The starting design is a 123-residue nanobody (VHH) set against a response regulator receiver domain-containing protein from Ohtaekwangia. Nothing here was measured: the structures and binding effects are all computational predictions.

Target sequence: MVAHSHTVLLVDDEPVFNFITESLLKRVNLVKEVYSVFNGREAMKLLQESFQGLHNIPSHIFLDLNMPIMNGFSFLEEFSKLPRDQKEDIKIIVVSSSENPSDIAKVKSYGVEDYISKPLSPDTLKEILQ

Starting nanobody: QVQLVESGGGLVQAGGSLRLSCAASGRTSGIYAVGWFRQAPGKERESVAAIIWSDGEAHYADSVKGRFTISRDNSKNTVYLQMNSLKPEDTAVYYCAAKVFDRGRGGKSETYWGQGTQVTVSS

Modelled complex:
């Protein structure tokens, strides 16, 4: 039995934040694998490849809202179009520096319940991944 | 706007040490973290180390753990990278980068990069 063995996808255009977040995830000891991409287009490509068996399917996606090329809201819209059997076991966590109620409400309108302010802490990551 | 200036690079023999400095100036109040990155010729830029500005928590790439130490001078807006037991594989241009959160811009974040400093490790 392999308990607490998650594959995590980080979607953020910022290398410093991604490096720190990846380091924090590895310290939680619940994560087997971490992928990092810089925009929503790369994230969707990685997901499609995972559905084809080229990668492990992410159990968790940590999604920034403000990205070039394809932002977080655009990613959520495209994700919503995926077949339910492909996405039902994938948990999306929006990670943003915004505390704007309208951004939070919009994220929730896509069925995403987890909206977390940057920066992340080890305790928060453990809570999400348990 | 944040400006970053690296210094301390140079030529050193394998097994030697160097200390890089990253001096931050401008609107530094919003800095979340400072990272060191490196790029060798023909390779992609890779992460080396990072330090969280508020509490000094440090993060390291596996390839440098135990050899490199990142630190911050609390009295200055300066981050250091102490590089010990240097190997030819550490040869690269080293860049510092600062991640800044700007509350006045709707919570948008920006990364500022220095111009880089060359580190060359001879065998």
């Amino acid at each position: 039995m392999v308990a607490h063995s998650h594959t995590v996808l980080l979607v953020d255009d910022e290398p410093v934040f991604n490096f720190i977040t990846e380091s924090l995830l590895k310290r939680v000891n619940l994560v087997k694998e971490v992928y990092s991409v810089f925009n929503g287009r790369e994230a969707m490509k990685l997901l499609q490849e995972s559905f084809q068996g080229l990668h492990n399917i992410p159990s968790h996606i940590f999604l920034d809202l403000n990205m070039p090329i394809m932002n977080g809201f655009s990613f959520l819209e495209e994700f919503s179009k995926l077949p339910r059997d492909q996405k039902e076991d994938i948990k999306i966590i929006v990670v943003s520096s915004s505390e704007n109620p309208s951004d939070i409400a919009k994220v929730k309108s896509y069925g995403v319940e987890d909206y977390i302010s940057k920066p992340l802490s080890p305790d928060t990551l453990k809570e999400i991944l348990q | 706007q944040v400006q970053l200036v690296e210094s301390g690079g140079g030529l050193v023999q394998a097994g030697g040490s160097l200390r890089l400095s990253c001096a931050a100036s401008g609107r530094t109040s919003g800095i979340y973290a400072v990272g060191w990155f490196r790029q060798a010729p023909g390779k992609e830029r890779e992460s080396v180390a990072a330090i969280i500005w508020s509490d000094g928590e440090a993060h390291y790439a596996d390839s440098v753990k135990g050899r490199f130490t990142i630190s911050r001078d609390n009295s200055k807006n300066t981050v250091y990278l102490q590089m010990n037991s240097l190997k030819p594989e550490d040869t690269a241009v080293y860049y510092c980068a600062a991640k800044v959160f700007d509350r006045g811009r709707g919570g948008k974040s920006e990364t500022y990069w220095g111009q880089g400093t060359q580190v060359t490790v001879s065998s």

Numbering runs sequentially along each chain and follows no antibody scheme. The binder covers a largely hydrophobic target helix, with framework residues Phe37, Ser47 and Trp113 against its Pro15, Val16 and Phe19. From CDR2, Ala50, Ile52 and His59 gather around target Ile20, joined by Tyr32 of CDR1. CDR3 lies over the neighbouring target loops, which present Glu14, Ser97 and Lys118. Each variant mutates the best binder so far, called the reference, and is compared with it.

## Variant 1: Glu57→Gly

Glu57 in CDR2 forms a salt bridge with target Arg27. With glycine here, the nanobody is predicted to be a far worse binder, and the mutation is dropped. No reliable pose emerges. Losing the charge pair and loosening the backbone may both contribute.

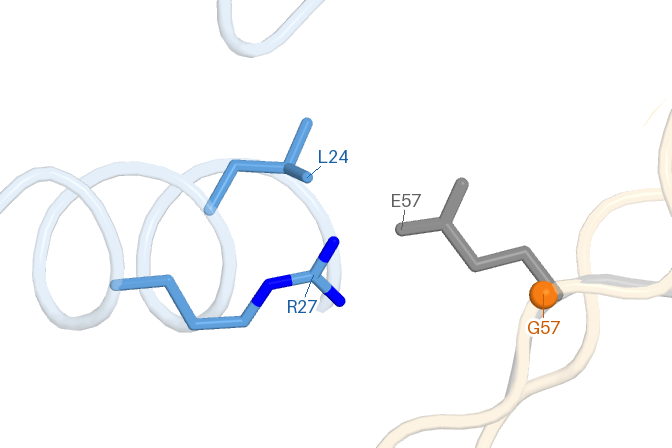
Glu57→Gly is overlaid on the reference pose near target Leu24 and Arg27, with the old side chain gray, the new residue orange and the target blue. Only one of the repeated predictions is pictured each time, with dashes for its possible hydrogen bonds; the text goes by what most predictions agree on, which may be fewer bonds.

## Variant 2: Lys108→Tyr

Lys108 in CDR3 only grazes target Ser97. Following the mutation, the modelled complex is less stable, so lysine stays. The tyrosine reaches target Asn66, but binder Tyr32 loses target Ile20 and binder Phe101 loses target Lys118. The new contact seems to come at the expense of existing packing.

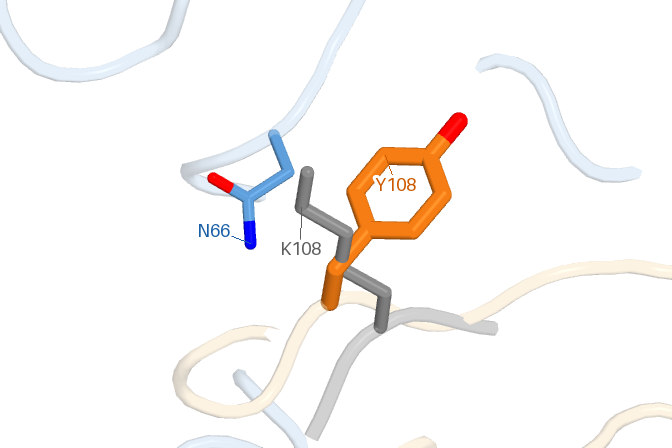
Lys108→Tyr is shown with target Asn66.

## Variant 3: Trp53→Leu, Arg105→Ser, Gly107→Lys

Trp53 in CDR2 and Arg105 in CDR3 have no steady partner, while the Gly107 backbone hydrogen-bonds to target Ser97. The prediction flags little change in affinity, and the reference stands. None of the new residues engages the target consistently. Some packing on target Ile20 and Ser97 goes, but binder Lys99 also no longer sits near the like-charged target Lys118, so the effects may cancel.

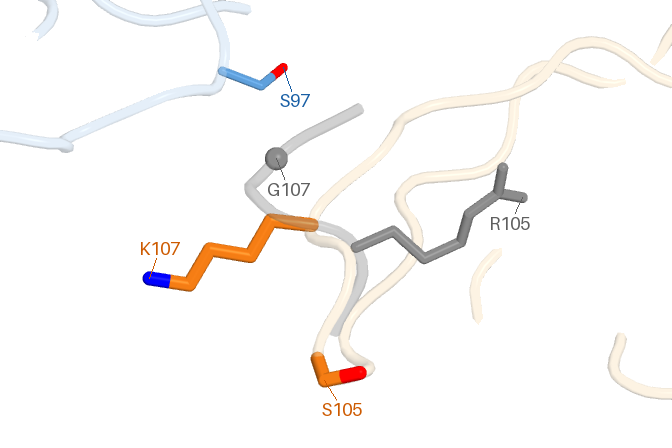
Gly107→Lys and Arg105→Ser are shown with target Ser97.

## Variant 4: Gly35→Phe

Gly35 in CDR1 lies just within reach of target Val16. Phenylalanine makes a much poorer binder by prediction and is discarded. The complex has no dependable arrangement, plausibly because there is no room for a ring beneath the target helix.

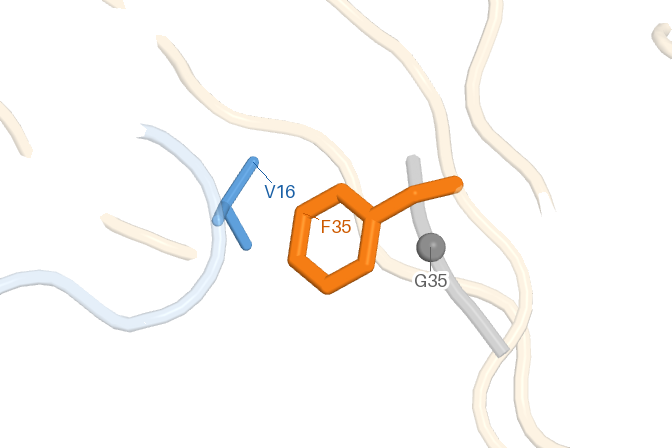
Gly35→Phe is shown with target Val16.

## Variant 5: Thr111→Tyr

Thr111 in CDR3 hydrogen-bonds to target Glu14. After this mutation the computed complex is far less stable, and threonine is retained. The pose is uncertain, but tyrosine probably carries its hydroxyl too far out to make the same bond.

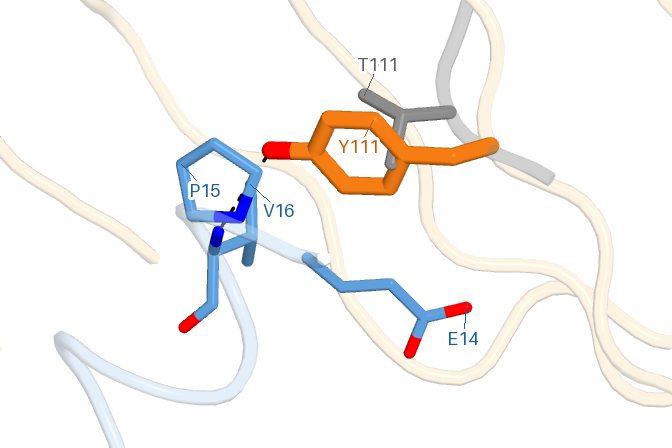
Thr111→Tyr is shown with target Glu14, Pro15 and Val16.

## Variant 6: Gly106→Tyr, Lys108→Arg, Ser109→Thr

In CDR3, Gly106 brushes target Ser98, Lys108 brushes target Ser97, and Ser109 has no regular contact. The set is flagged for a large predicted affinity loss and left behind. The binder cannot be placed with confidence. Replacing glycine is the most drastic change and may distort the loop, though this variant cannot separate the three.

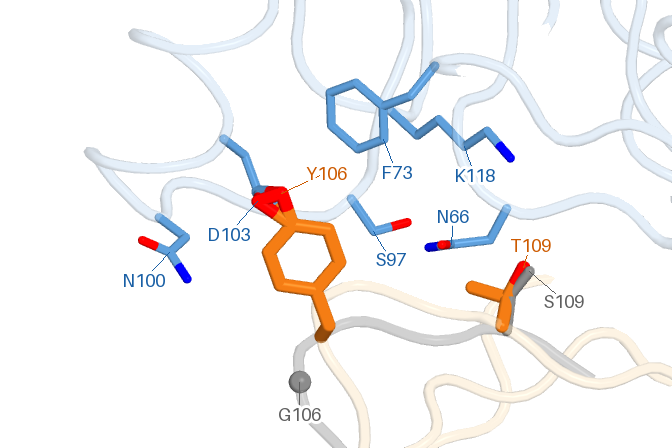
Gly106→Tyr and Ser109→Thr are shown among target residues including Asn66, Ser97 and Lys118.

## Variant 7: Ala33→Phe, Ile52→Met, Phe101→Leu

Ala33 in CDR1 lightly contacts target Val16 and Ile20, Ile52 rests on that same Ile20, and Phe101 lies against target Ser97 and Lys118. The combination is expected to bind far worse and is not kept. There is no trustworthy pose to interpret; crowding against the helix is one possibility.

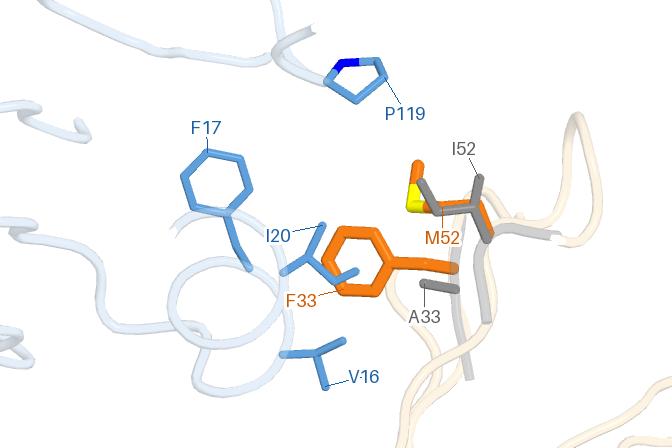
Ala33→Phe and Ile52→Met are shown with target Val16, Phe17, Ile20 and Pro119.

## Variant 8: Ala58→Phe

Ala58 in CDR2 makes only glancing contact with target Arg27. With phenylalanine, the predicted complex is much less stable, so alanine remains. No convincing pose is found, and the slight original contact does not explain so large an effect.

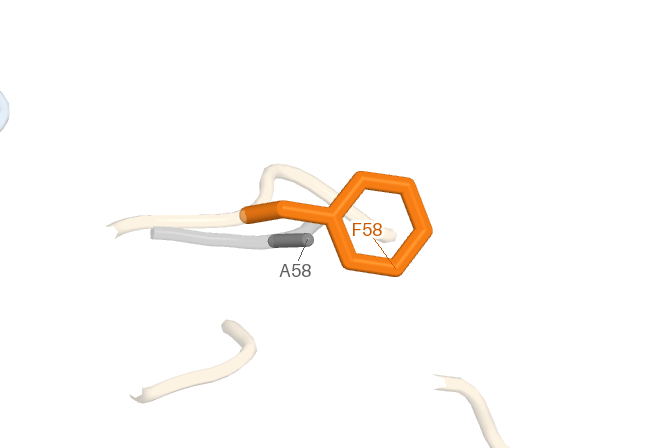
Ala58→Phe is shown with no target residue close enough to draw.

## Variant 9: Gly106→Leu

Gly106, at the fringe of target Ser98, now changes alone. The calculation signals a large affinity loss, and glycine stays. As with the tyrosine-containing variant, the binder has no well-defined placement. The loop may need a backbone shape or a close fit that glycine allows.

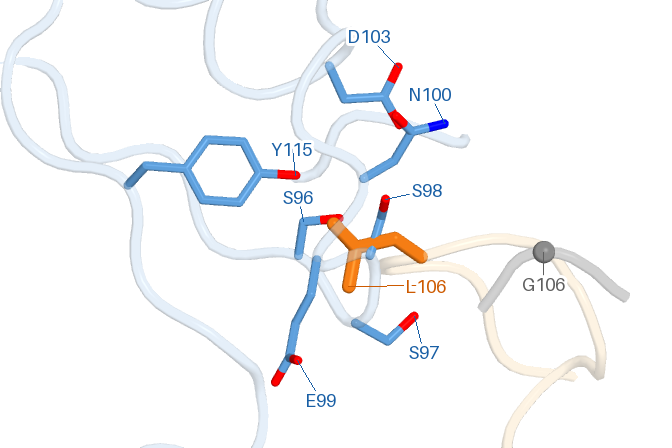
Gly106→Leu is overlaid on the reference pose near target residues including Ser97, Ser98 and Glu99.

## Variant 10: Lys99→Pro

Lys99 in CDR3 lies against target Glu14 and Val16, salt-bridging the glutamate but also sitting near target Lys118. Proline gives a better predicted binder, which becomes the reference. It keeps only the Val16 contact, and binder Tyr32 leaves target Ile20. Removing a positive charge near Lys118 may be worth more than the salt bridge.

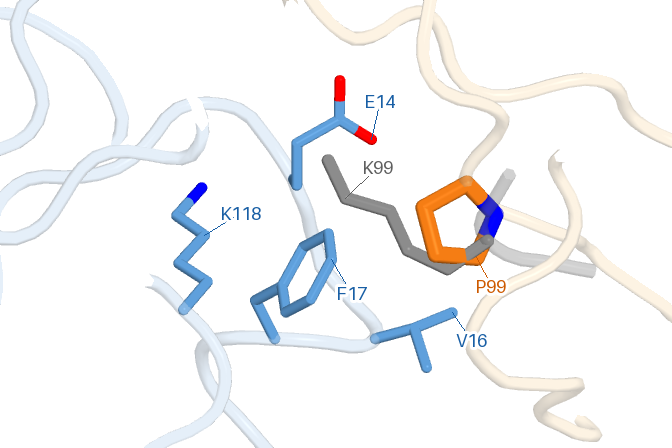
Lys99→Pro is shown with target Glu14, Val16, Phe17 and Lys118.

## Variant 11: Val100→Thr, Phe101→Ile, Arg105→Pro

Of these CDR3 residues, only Phe101 has a steady partner in the reference, target Ser97. Following the mutations, the modelled complex is more stable, and all three are carried forward. Thr100 grazes target Glu14, Ile101 keeps Ser97, and Pro105 settles against target Asn100. Binder Asp102 and Arg103 gain backbone hydrogen bonds to target Ser97 and Glu99, respectively. The loop appears to fit better, but no single mutation can be credited.

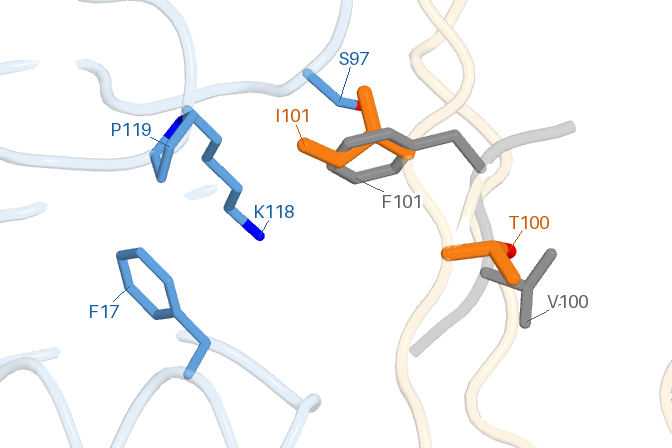
Phe101→Ile and Val100→Thr are shown with target Phe17, Ser97, Lys118 and Pro119.

## Variant 12: Ala50→Ser, Asp102→Leu, Ser109→Gly

Ala50 sits on target Phe19 and Ile20, while Ser109 and the Asp102 backbone hydrogen-bond to target Ser97. The prediction flags a large drop in affinity, and the set is dropped. Ser50 keeps the helix contacts, Leu102 disengages, and Gly109 only skims target Glu14 and Ser97. Binder Arg103 and Gly104 also lose hydrogen bonds to the target. A hydroxyl on a hydrophobic patch, a looser CDR3, or both could be responsible.

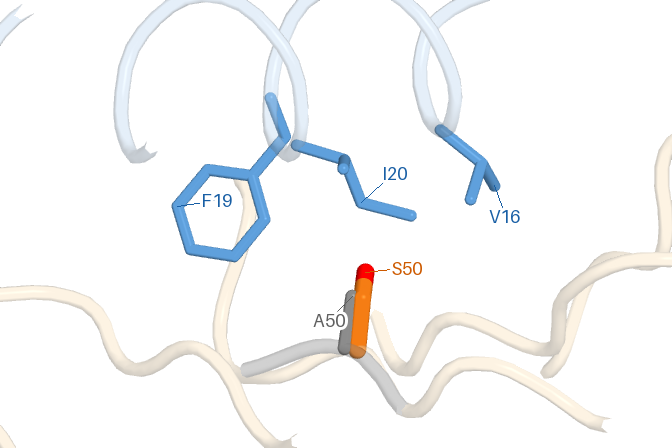
Ala50→Ser is shown with target Val16, Phe19 and Ile20.

## Variant 13: Ala50→Phe

The same alanine on target Phe19 and Ile20 now becomes aromatic. This is predicted to be a worse binder, so the reference holds. The ring keeps both contacts and adds target Val16, and binder Asp62 gains a salt bridge to target Lys26, but binder Trp113 comes off target Pro15. The extra bulk probably shifts how the nanobody sits on the helix.

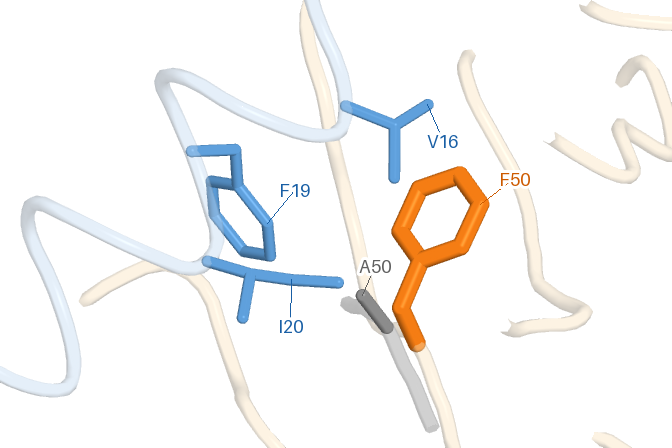
Ala50→Phe is shown with target Val16, Phe19 and Ile20.

## Variant 14: Pro105→Gln

Pro105 rests against target Asn100. With glutamine, the computed complex is about equally stable, and proline is retained. Gln105 finds no steady partner, and the backbone bonds from binder Asp102 and Arg103 disappear, while binder Ser109 gains a hydrogen bond to target Glu14. These loop contacts seem replaceable.

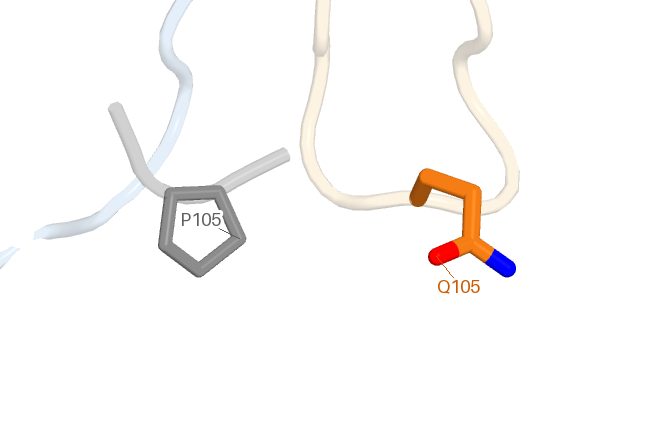
Pro105→Gln is shown with the old binder overlaid on the new pose and no target residue close enough to draw.

## Variant 15: Pro99→Leu

Binder Pro99 contacts target Val16. Leucine is flagged for a predicted affinity gain and enters the reference. It spans target Glu14, Val16 and Phe17, probably filling the site more fully without restoring a charge. CDR3 also adjusts: Ile101 moves from target Ser97 to Lys118 and Pro119, Asp102 loses its bond to Ser97, and Gly104 replaces Arg103 in bonding to the backbone of target Glu99.

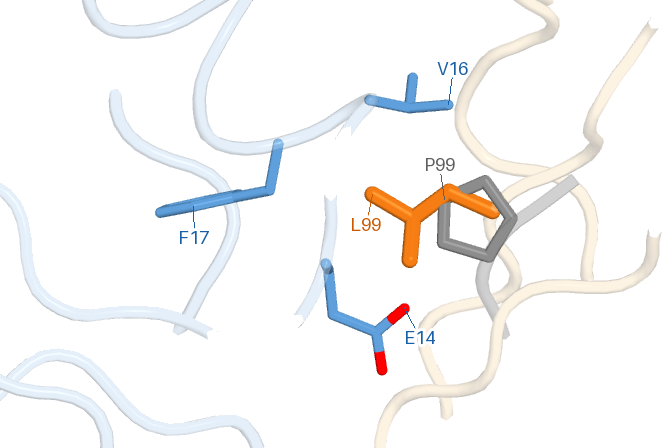
Pro99→Leu is shown with target Glu14, Val16 and Phe17.

## Variant 16: Pro105→Ile

In this reference, Pro105 shares a main-chain hydrogen bond with target Asn100. Isoleucine is predicted to be a neutral change and is not adopted. It leans on Asn100 in place of that bond, again suggesting that this position tolerates different side chains.

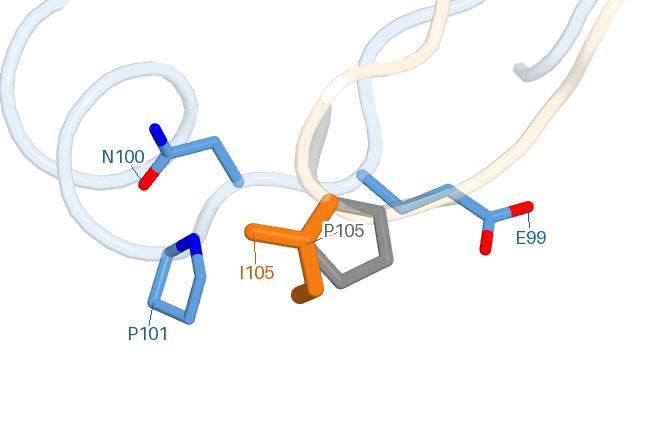
Pro105→Ile is shown with target Glu99, Asn100 and Pro101.

## Variant 17: Tyr32→Arg, Ile101→Phe, Gly107→Ser

Tyr32 and Ile101 both contact target Pro119, Ile101 also meets target Lys118, and Gly107 skims target Ser97 and Ser98. Following these mutations, the modelled complex is less stable, and none is kept. Arg32 has no lasting contact, Phe101 holds only Pro119, and Ser107 hydrogen-bonds to Ser97. Binder Gly104, Pro105 and Ser109 lose their hydrogen bonds to the target. The losses probably outweigh the new bonding, though the blame cannot be apportioned.

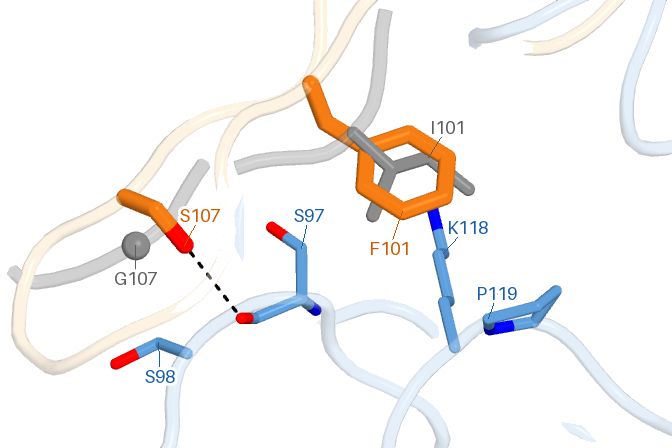
Ile101→Phe and Gly107→Ser are shown with target Ser97, Ser98, Lys118 and Pro119.

## Variant 18: Leu99→Tyr, Ile101→Phe, Thr111→Arg

Leu99 covers target Glu14, Val16 and Phe17, Ile101 meets target Lys118 and Pro119, and Thr111 bonds to Glu14 through both backbone and side chain. The prediction points to a large affinity loss, leaving the reference unchanged.

Tyr99 keeps leucine's contacts and hydrogen-bonds to target Lys118, Phe101 trades Pro119 for target Ser97, and Arg111 salt-bridges Glu14 while reaching target Asp13 and Pro15. CDR3 hydrogen bonding shifts from Gly104, Pro105 and Ser109 to Asp102 and Arg103. These contacts do not readily explain the size of the loss, although three larger side chains may strain the loop.

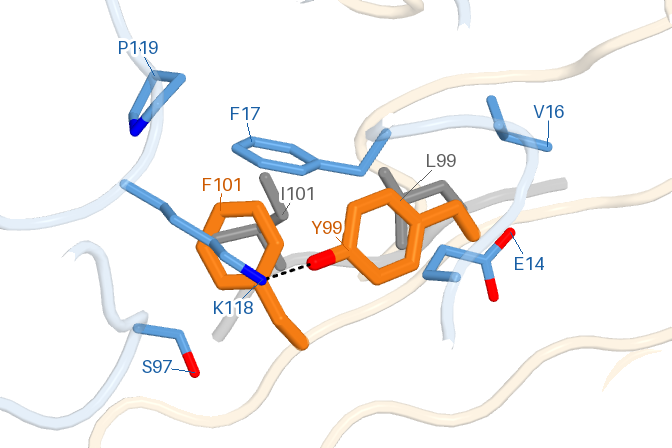
Leu99→Tyr and Ile101→Phe are shown among target residues including Glu14, Phe17 and Lys118.

## The final design

The best design is variant 15, predicted to bind far better than the start and modelled with a confident interface. It carries Lys99→Leu, Val100→Thr, Phe101→Ile and Arg105→Pro, all in CDR3.

Final nanobody: QVQLVESGGGLVQAGGSLRLSCAASGRTSGIYAVGWFRQAPGKERESVAAIIWSDGEAHYADSVKGRFTISRDNSKNTVYLQMNSLKPEDTAVYYCAALTIDRGPGGKSETYWGQGTQVTVSS

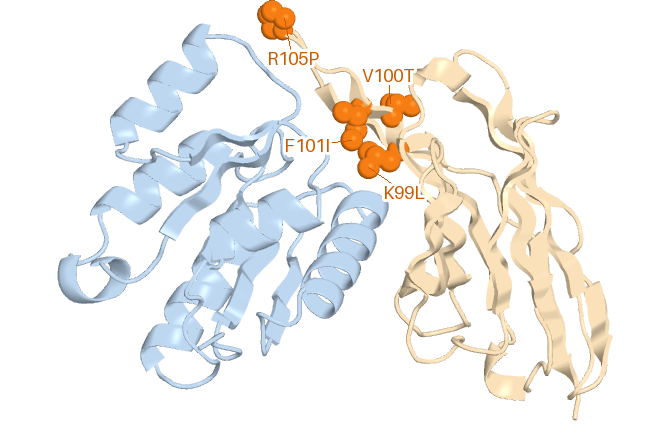
The final complex is shown with the target pale blue, the binder pale orange and the side chains that differ from the start as orange spheres.

## What this target wants

Along the target helix, the predictions favor a close, mostly nonpolar fit. Binder Phe37 and Trp113 cover the Pro15 end, Ala50 and Ile52 meet target Ile20, and His59 hydrogen-bonds to target Ser23 and Arg27, although Phe37, His59 and Trp113 are never varied. Glutamate at binder position 57, paired with Arg27, looks worth keeping.

In CDR3, the clearest preference is for an uncharged, aliphatic residue at 99, with leucine the best tried. Thr111 supplies a short hydrogen-bonding partner for target Glu14. Ile101 fits against target Lys118 and Pro119, though its benefit is never isolated. The loop tip meets target Glu99 and Asn100 through backbone bonds and an Arg103 salt bridge to the glutamate, and the side chain at 105 appears to matter little.

The main thing to avoid is added bulk: the predictions favor glycine at binder positions 35 and 106, alanine at 50 and 58, and no tyrosine at 108 or 111. A larger residue can add contacts and still lower predicted affinity, apparently by displacing those already in place.